Designing an antibody Fv against an Achromobacter GrlR family protein

The site on this GrlR family regulatory protein from Achromobacter posed a mixed chemical problem. Its loops were rich in proline and aliphatic side chains, which offer few hydrogen bonds, while nearby polar and charged groups would need partners if buried. Every structure and binding outcome described here was computed rather than measured.

Target sequence: MLNGLWHLVFQVPGDHGGGAVVIDGGKALGGDAACTYIGKITEQDGEVSGELAIRYVNRAFPPLIPQLPNYTVVVIGRLDGKSLKLVGTLPGVPGAPEISITGTKHTDL

Starting Fv: VH: EVQLVESGGVVVQPGGSLRLSCAASGFTISKSTLSWVRQAPGKGLEWVSLIITKIDLTYYADSVKGRFTISRDNSKNSLYLQMSSLRAEDTALYYCASNNSGSEEKPGFGMAVWGKGTTVTVSS VL: DIQMTQSPSSLSASVGDRVTITCQASQVIDDFLNWYQQKPGKAPKLLIYDASNLYTGVPSRFSGSGSGTDFTFTISSLQPEDIATYYCQQALSPSRTFGPGTKVDIK

A model of the two together, with the target as the first chain:
């Protein structure tokens, strides 16, 4: 079940980051030390899709993508039990790398 | 000492091509975000292009998309701007600039280091 | 692209005067706004980053404030060496758009 508190790991070429997100009824709210995540993530028959608006809010920490304070990540992937495996892309940002996202459910809602 | 030095500006005919160079010293460009910024005679500053060197992400002003290409060579610690299909409105002093100050203070999203510029004149 | 405007386009003031320049963005840019000084014949120099942070080595008479779409740059006591054109620049998007500039002269 997609609803829950998820611990996420994000990977780009040469770097990685982590964060947490609550998914409830398709709404996703979360963040990490540097950024907030707000958006929609839904699931149908184990297939996951959605988008997250990423906003750089805490200047004490560097964002995963340096010097890009605000962007949208479109995600596609799969839910398997308490595991998420997603690929994120940045529409409107030509040449941006794919973001590999893995998630582990910490808590059901 | 942190420094950026531009070179390669010349007089060129409309439709021509030109490559500008920007040599960095006192910091490593591979950990920087760098921009080209131009200023036409008597006019204001115009952002041209940006590269986030860590992930090779590039952006261009609409006025130069498809004609200009930003690139870098980490082994030479240098930034480049390949210009093609040049037009009269591309005539300007071209600066390179970086967010990397070489110091402990981070300039946030500001461009802390600027070169002196190199002049491109597109004239028939 | 995010469009930036500045007011006034030019001004003249006396030494010691308080000078205020405003900058507006066409959409919300939070505090991703920088201020630069360009003296005649010189490269631009960063003064204020992220709306309100004074860059290293910049005199304390310079300050910036604002968030969202409306920003203010202030010189608390104008000095002769402050003759320059001042530019705001948004940094929310990668297309780091500059304002048109404000020319400041001494009477």

Numbering is sequential along each chain. Binder residues are labelled VH or VL, and unlabelled residues belong to the target. In the starting model, VH covered P66, Q67 and the loop from V93 to P97, while VL faced R55, R59 and L68 to N70.

The first mutant changed D to Q at VL position 31, and its predicted grip on the target loosened sharply. The CDR-L1 aspartate had formed a salt bridge with R59, and with glutamine no reliable bound structure emerged. Glutamine can hydrogen bond but is longer and uncharged, so a short acid probably suited this arginine better.

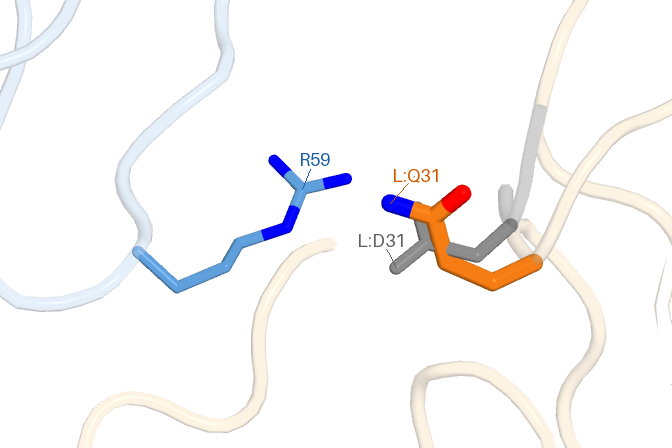
D to Q at VL position 31 near R59, with the old side chain gray, the new one orange and target residues blue. These views use one predicted model apiece and draw its polar contacts as dashes; the text counts only contacts that most of the models share.

When Y to V was introduced at VH position 59, the model showed tighter binding, and this mutant became the working design. The CDR-H2 tyrosine had rested against V93, whereas valine made no lasting target contact. The contacts did not explain the gain.

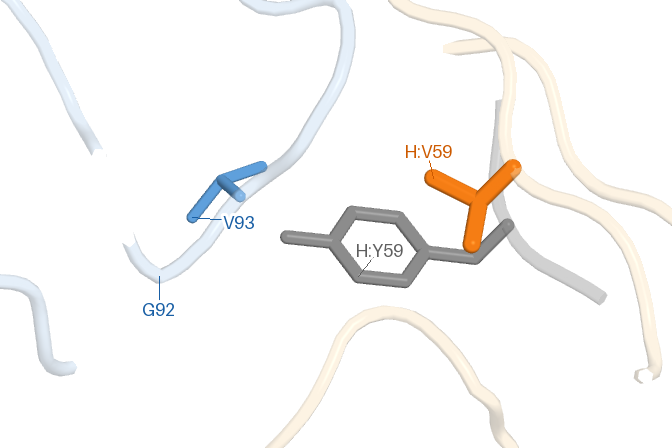
Y to V at VH position 59, with target G92 and V93.

In CDR-H2, I to F at VH position 52 was predicted to weaken binding greatly. Isoleucine had lain against P66 and Q67, and the mutant could not be placed on the target with confidence. The rigid ring may have been too bulky for that space.

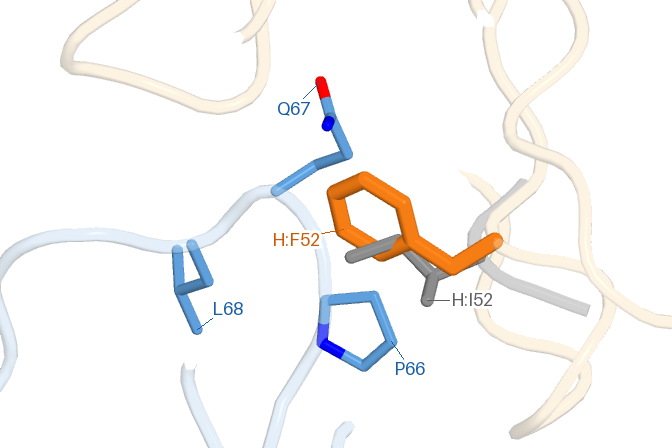
I to F at VH position 52, with target P66, Q67 and L68.

The mutant with T to Y at VH position 33 was dropped, with far worse predicted binding. Tyrosine touched Q67 as the CDR-H1 threonine had, but VH N99 lost its contact with that glutamine. The larger side chain probably crowded its surroundings.

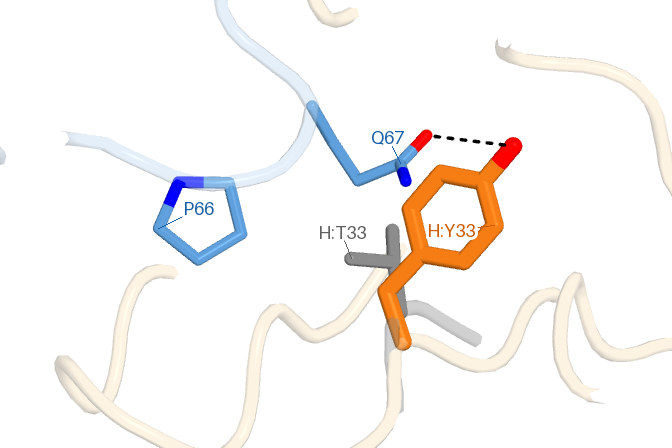
T to Y at VH position 33, with target P66 and Q67.

For the binder carrying I to L at VH position 52, F to W at VH position 109 and F to L at VL position 32, computed association was strongly disfavored relative to the working design. The original residues had together covered Y56, R59, P66, Q67 and P69. All stayed hydrophobic, yet no dependable complex was found. Shape presumably mattered, though no single mutation could be blamed.

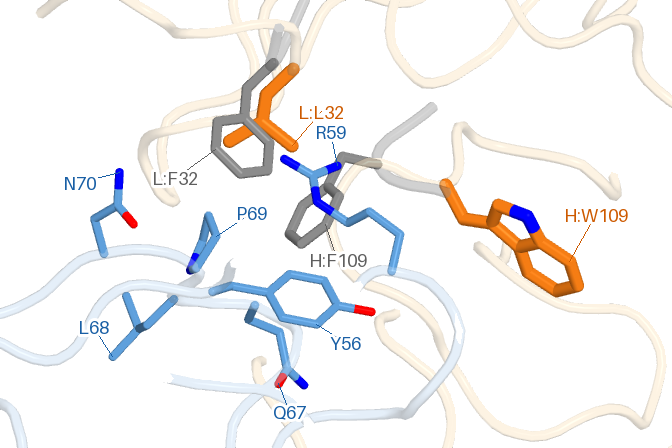
F to W at VH position 109 and F to L at VL position 32, with target Y56, R59 and Q67 to N70.

The model suggested that L to W at VL position 92 enhanced recognition of the target, and it joined the working design. The CDR-L3 leucine had touched N70. Tryptophan kept that contact and added a backbone hydrogen bond to N70. Its broad ring may have helped settle the loop against the target strand.

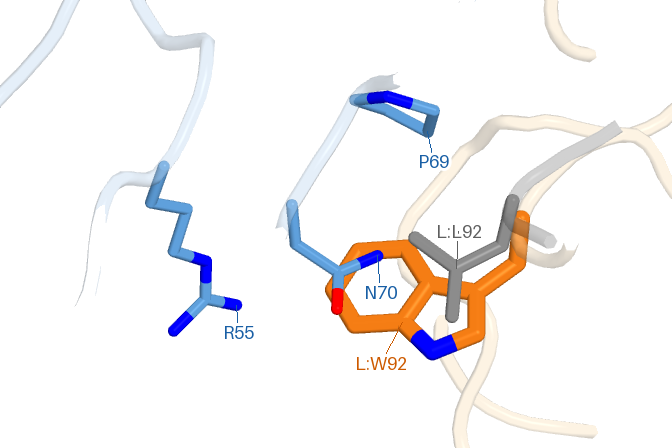
L to W at VL position 92, with target R55, P69 and N70.

With T to K at VH position 58, N to G at VH position 100 and I to V at VL position 29, the predicted grip tightened, and all three were carried forward. VH position 58 only grazed P94 before and after, and the others had no persistent target contact in either form. An indirect effect on loop shape was possible, but the contacts revealed neither the cause nor the mutation responsible.

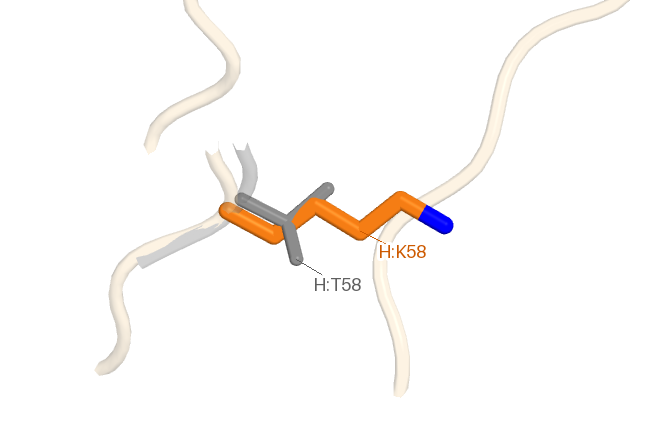
T to K at VH position 58, with no target residue near enough to be drawn.

Introducing F to V at VL position 32 left modelled binding about steady, so phenylalanine stayed. Its CDR-L1 ring had spanned Y56, R59 and P69, while valine reached only P69. Meanwhile L68 lost VL P94 as a partner and gained VH I52 and VH L57, a shift that may have offset the missing surface.

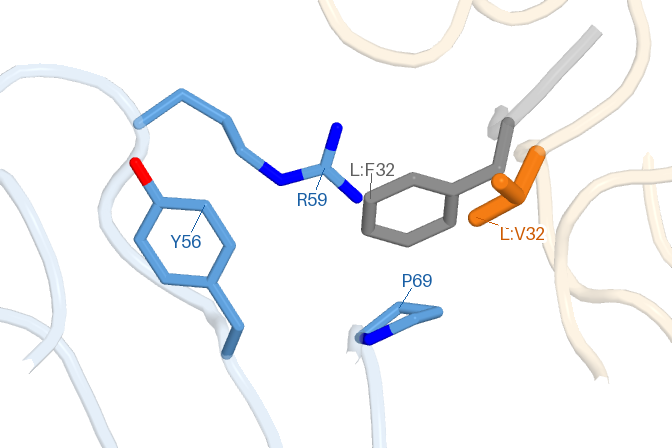
F to V at VL position 32, with target Y56, R59 and P69.

Across CDR-H2 and CDR-L3, I to M at VH position 55, W to Y at VL position 92 and R to Y at VL position 96 together weakened predicted binding. Methionine added V12 and I65 to the existing P97 contact. However, VL W92, which in the working design also lay against R55 and P69, gave way to a tyrosine that touched only N70, without the hydrogen bond. VL Y96 merely brushed Q67, to which arginine had hydrogen bonded. The VL losses plausibly outweighed the added packing.

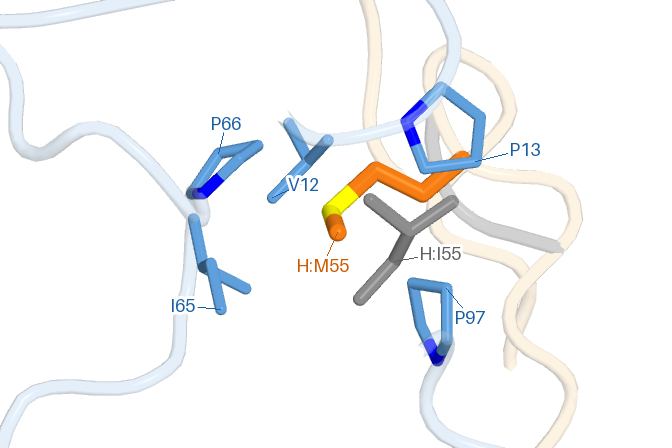
I to M at VH position 55, with target V12, P13, I65, P66 and P97.

The mutant with R to N at VL position 96 was set aside, its computed binding much worse. Arginine had hydrogen bonded to both the backbone and the side chain of Q67, while asparagine held no stable target contact. Polarity alone was apparently insufficient without arginine's reach and multiple donors.

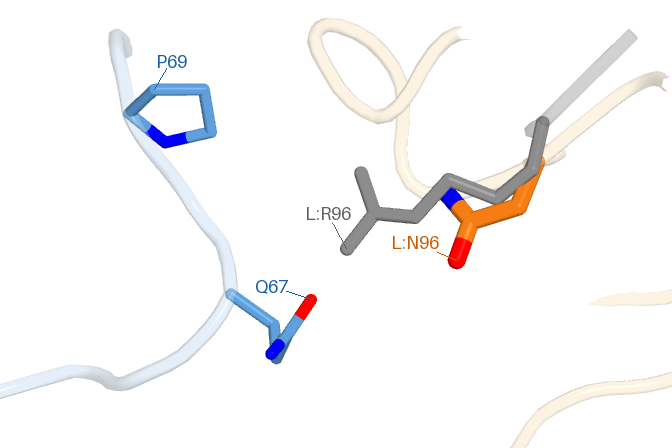
R to N at VL position 96, with target Q67 and P69.

With K to V at VH position 54, predicted association was less favorable than for the working design. The CDR-H2 lysine had leaned on D15 and P66, forming a salt bridge with D15 and a hydrogen bond to the L64 backbone. Valine kept only the P66 contact, which suggested that the charged tip had been useful.

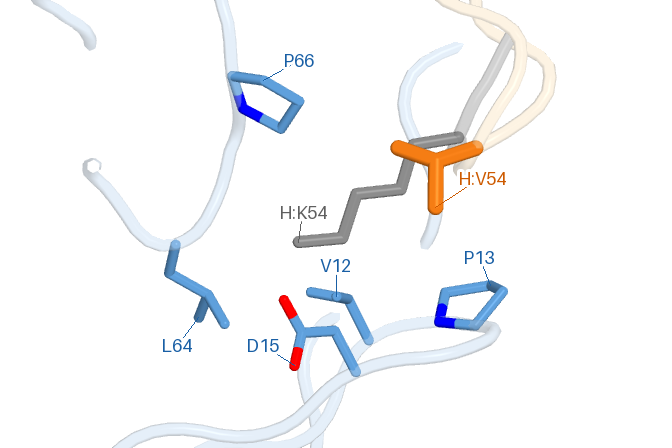
K to V at VH position 54, with target D15, L64 and P66.

The model indicated that combining G to R at VH position 108, F to Y at VL position 32 and D to E at VL position 50 hindered recognition. The backbone hydrogen bond from VH position 108 to Q67 survived, as did the salt bridge from VL position 50 to R59. Tyrosine traded packing against Y56 for hydrogen bonds to its backbone and to R59, and VH I52 gained contact with L68. These contacts offered no clear reason for the decline.

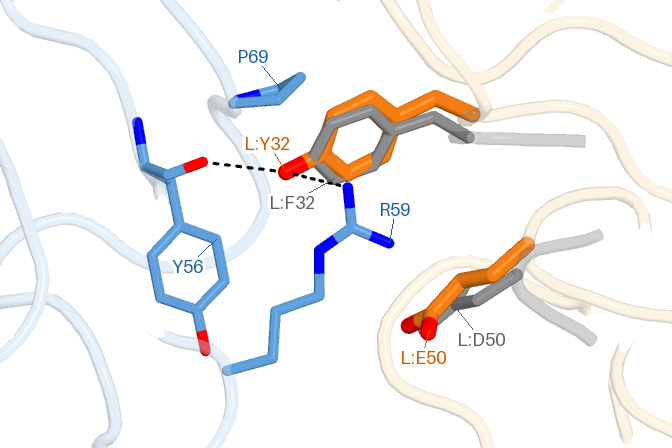
F to Y at VL position 32 and D to E at VL position 50, with target Y56, R59 and P69.

The modelled grip of the mutant with A to W at VL position 91 loosened. The CDR-L3 alanine had scarcely reached P69, whereas tryptophan pressed against Y56, Q67 and P69. In CDR-H3, VH F109 lost Y56 and Q67, and VH G108 lost its hydrogen bond. Although VH N99 gained a hydrogen bond to Q67 and VH P107 met Y56, the new ring seemed to displace better partners.

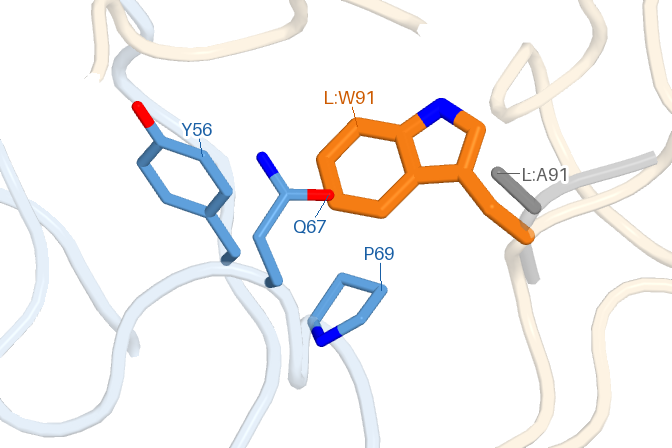
A to W at VL position 91, with target Y56, Q67 and P69.

Introducing P to I at VL position 94 left predicted binding essentially level, and proline was retained. Both residues sat against L68, so either nonpolar side chain apparently served this CDR-L3 contact.

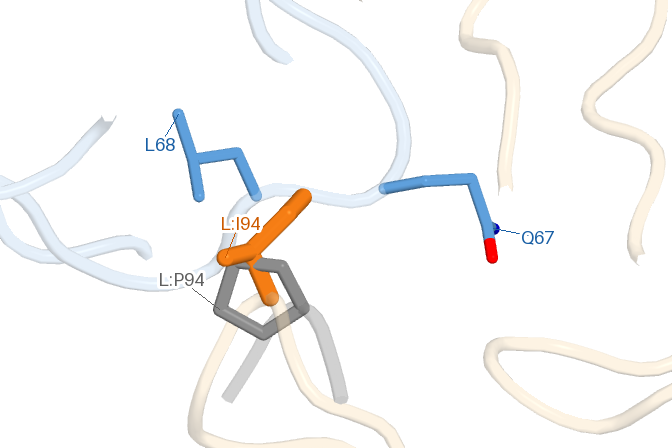
P to I at VL position 94, with target Q67 and L68.

In CDR-H2, I to R at VH position 52 was expected to weaken binding severely. Where isoleucine had fitted against P66 and Q67, arginine gave no trustworthy bound structure. A long, charged side chain was probably hard to accommodate over the nonpolar proline ring.

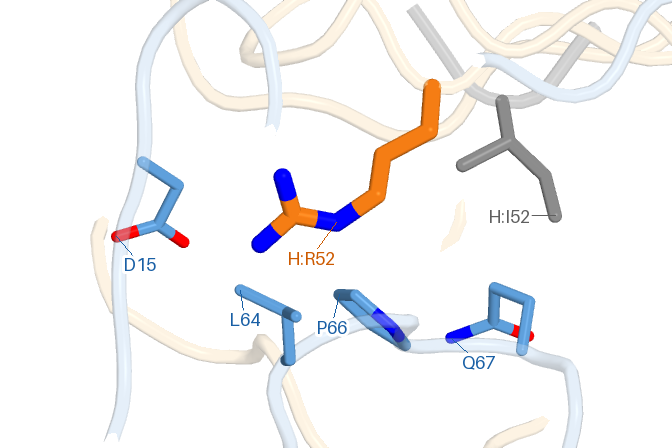
I to R at VH position 52, with target D15, L64, P66 and Q67.

The mutant with I to L at VH position 55, F to Y at VH position 109 and R to K at VL position 96 was discarded for worse predicted binding. Leucine, like methionine earlier, reached V12 and I65 as well as P97. Tyrosine kept Y56 and Q67 but lost P69. Lysine bonded only to the backbone of Q67, and VH G108 lost its hydrogen bond there. Poorer coordination of Q67 was a plausible cause, though the mutations were not separated.

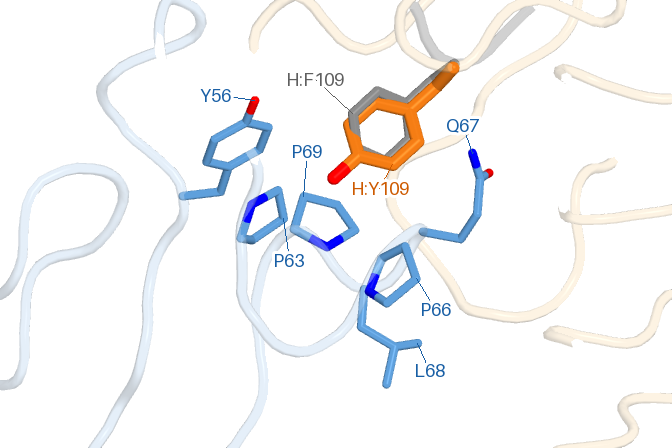
F to Y at VH position 109, with target Y56, P63 and P66 to P69.

For the binder with D to R at VL position 30, computed association was disfavored relative to the working design. The CDR-L1 salt bridge with R55 was replaced by a hydrogen bond to the Y56 backbone. VL W92 lost its hydrogen bond to N70, VH L57 left G95, and VH I55 shifted from P97 to P13 and I65. Positive charge beside R55 may have pushed the interface out of position.

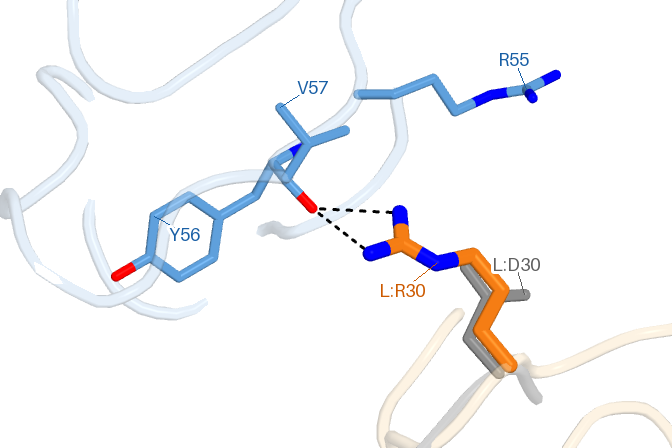
D to R at VL position 30, with target R55, Y56 and V57.

The model suggested that I to P at VH position 52 badly hindered recognition. Isoleucine's contacts with P66 and Q67 shrank to a glancing touch on P66, and the hydrogen bonds from VH K54 to L64 and VH G108 to Q67 disappeared. Proline probably underfilled the space and may have distorted CDR-H2.

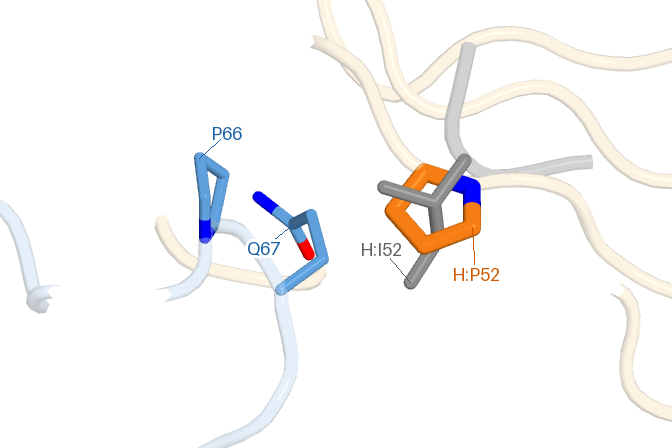
I to P at VH position 52, with target P66 and Q67.

The best design overall carried T to K at position 58, Y to V at position 59 and N to G at position 100 in VH, with I to V at position 29 and L to W at position 92 in VL. Its interface was modelled with confidence, and its predicted binding was far better than that of the starting Fv.

Final Fv: VH: EVQLVESGGVVVQPGGSLRLSCAASGFTISKSTLSWVRQAPGKGLEWVSLIITKIDLKVYADSVKGRFTISRDNSKNSLYLQMSSLRAEDTALYYCASNGSGSEEKPGFGMAVWGKGTTVTVSS VL: DIQMTQSPSSLSASVGDRVTITCQASQVVDDFLNWYQQKPGKAPKLLIYDASNLYTGVPSRFSGSGSGTDFTFTISSLQPEDIATYYCQQAWSPSRTFGPGTKVDIK

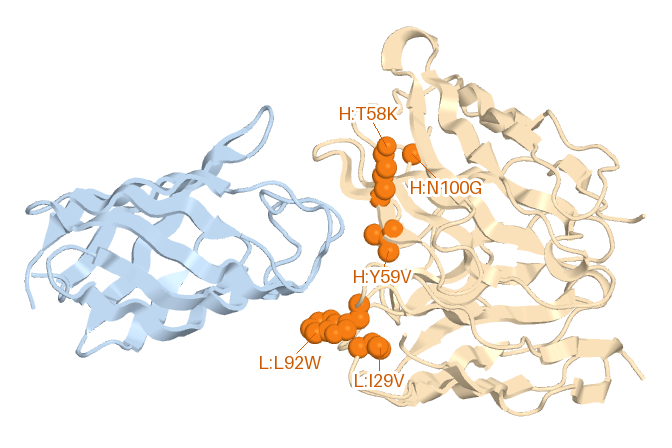
The whole final complex, with the target pale blue, the binder pale orange and side chains that differ from the start as orange spheres.

The predictions favored a close fit around the target's P66 to N70 stretch. That meant isoleucine at VH position 52, where every replacement fared far worse, and arginine at VL position 96 to hydrogen bond with Q67. Small residues at VH position 33 and VL position 91 appeared to leave room for their neighbors, including VH G108 and VH F109, while tryptophan suited VL position 92 beside N70. Around this core, the models favored complementary charges: aspartates at VL positions 30 and 31 for R55 and R59, and lysine at VH position 54 for D15.

VL positions 32 and 94 each tolerated an aliphatic replacement, and VH position 59 did better with valine than with tyrosine. The predictions argued against removing or reversing the paired charges, shortening VL R96, and adding large rings at VH positions 33 and 52 or VL position 91, where extra bulk seemed to disturb the existing fit.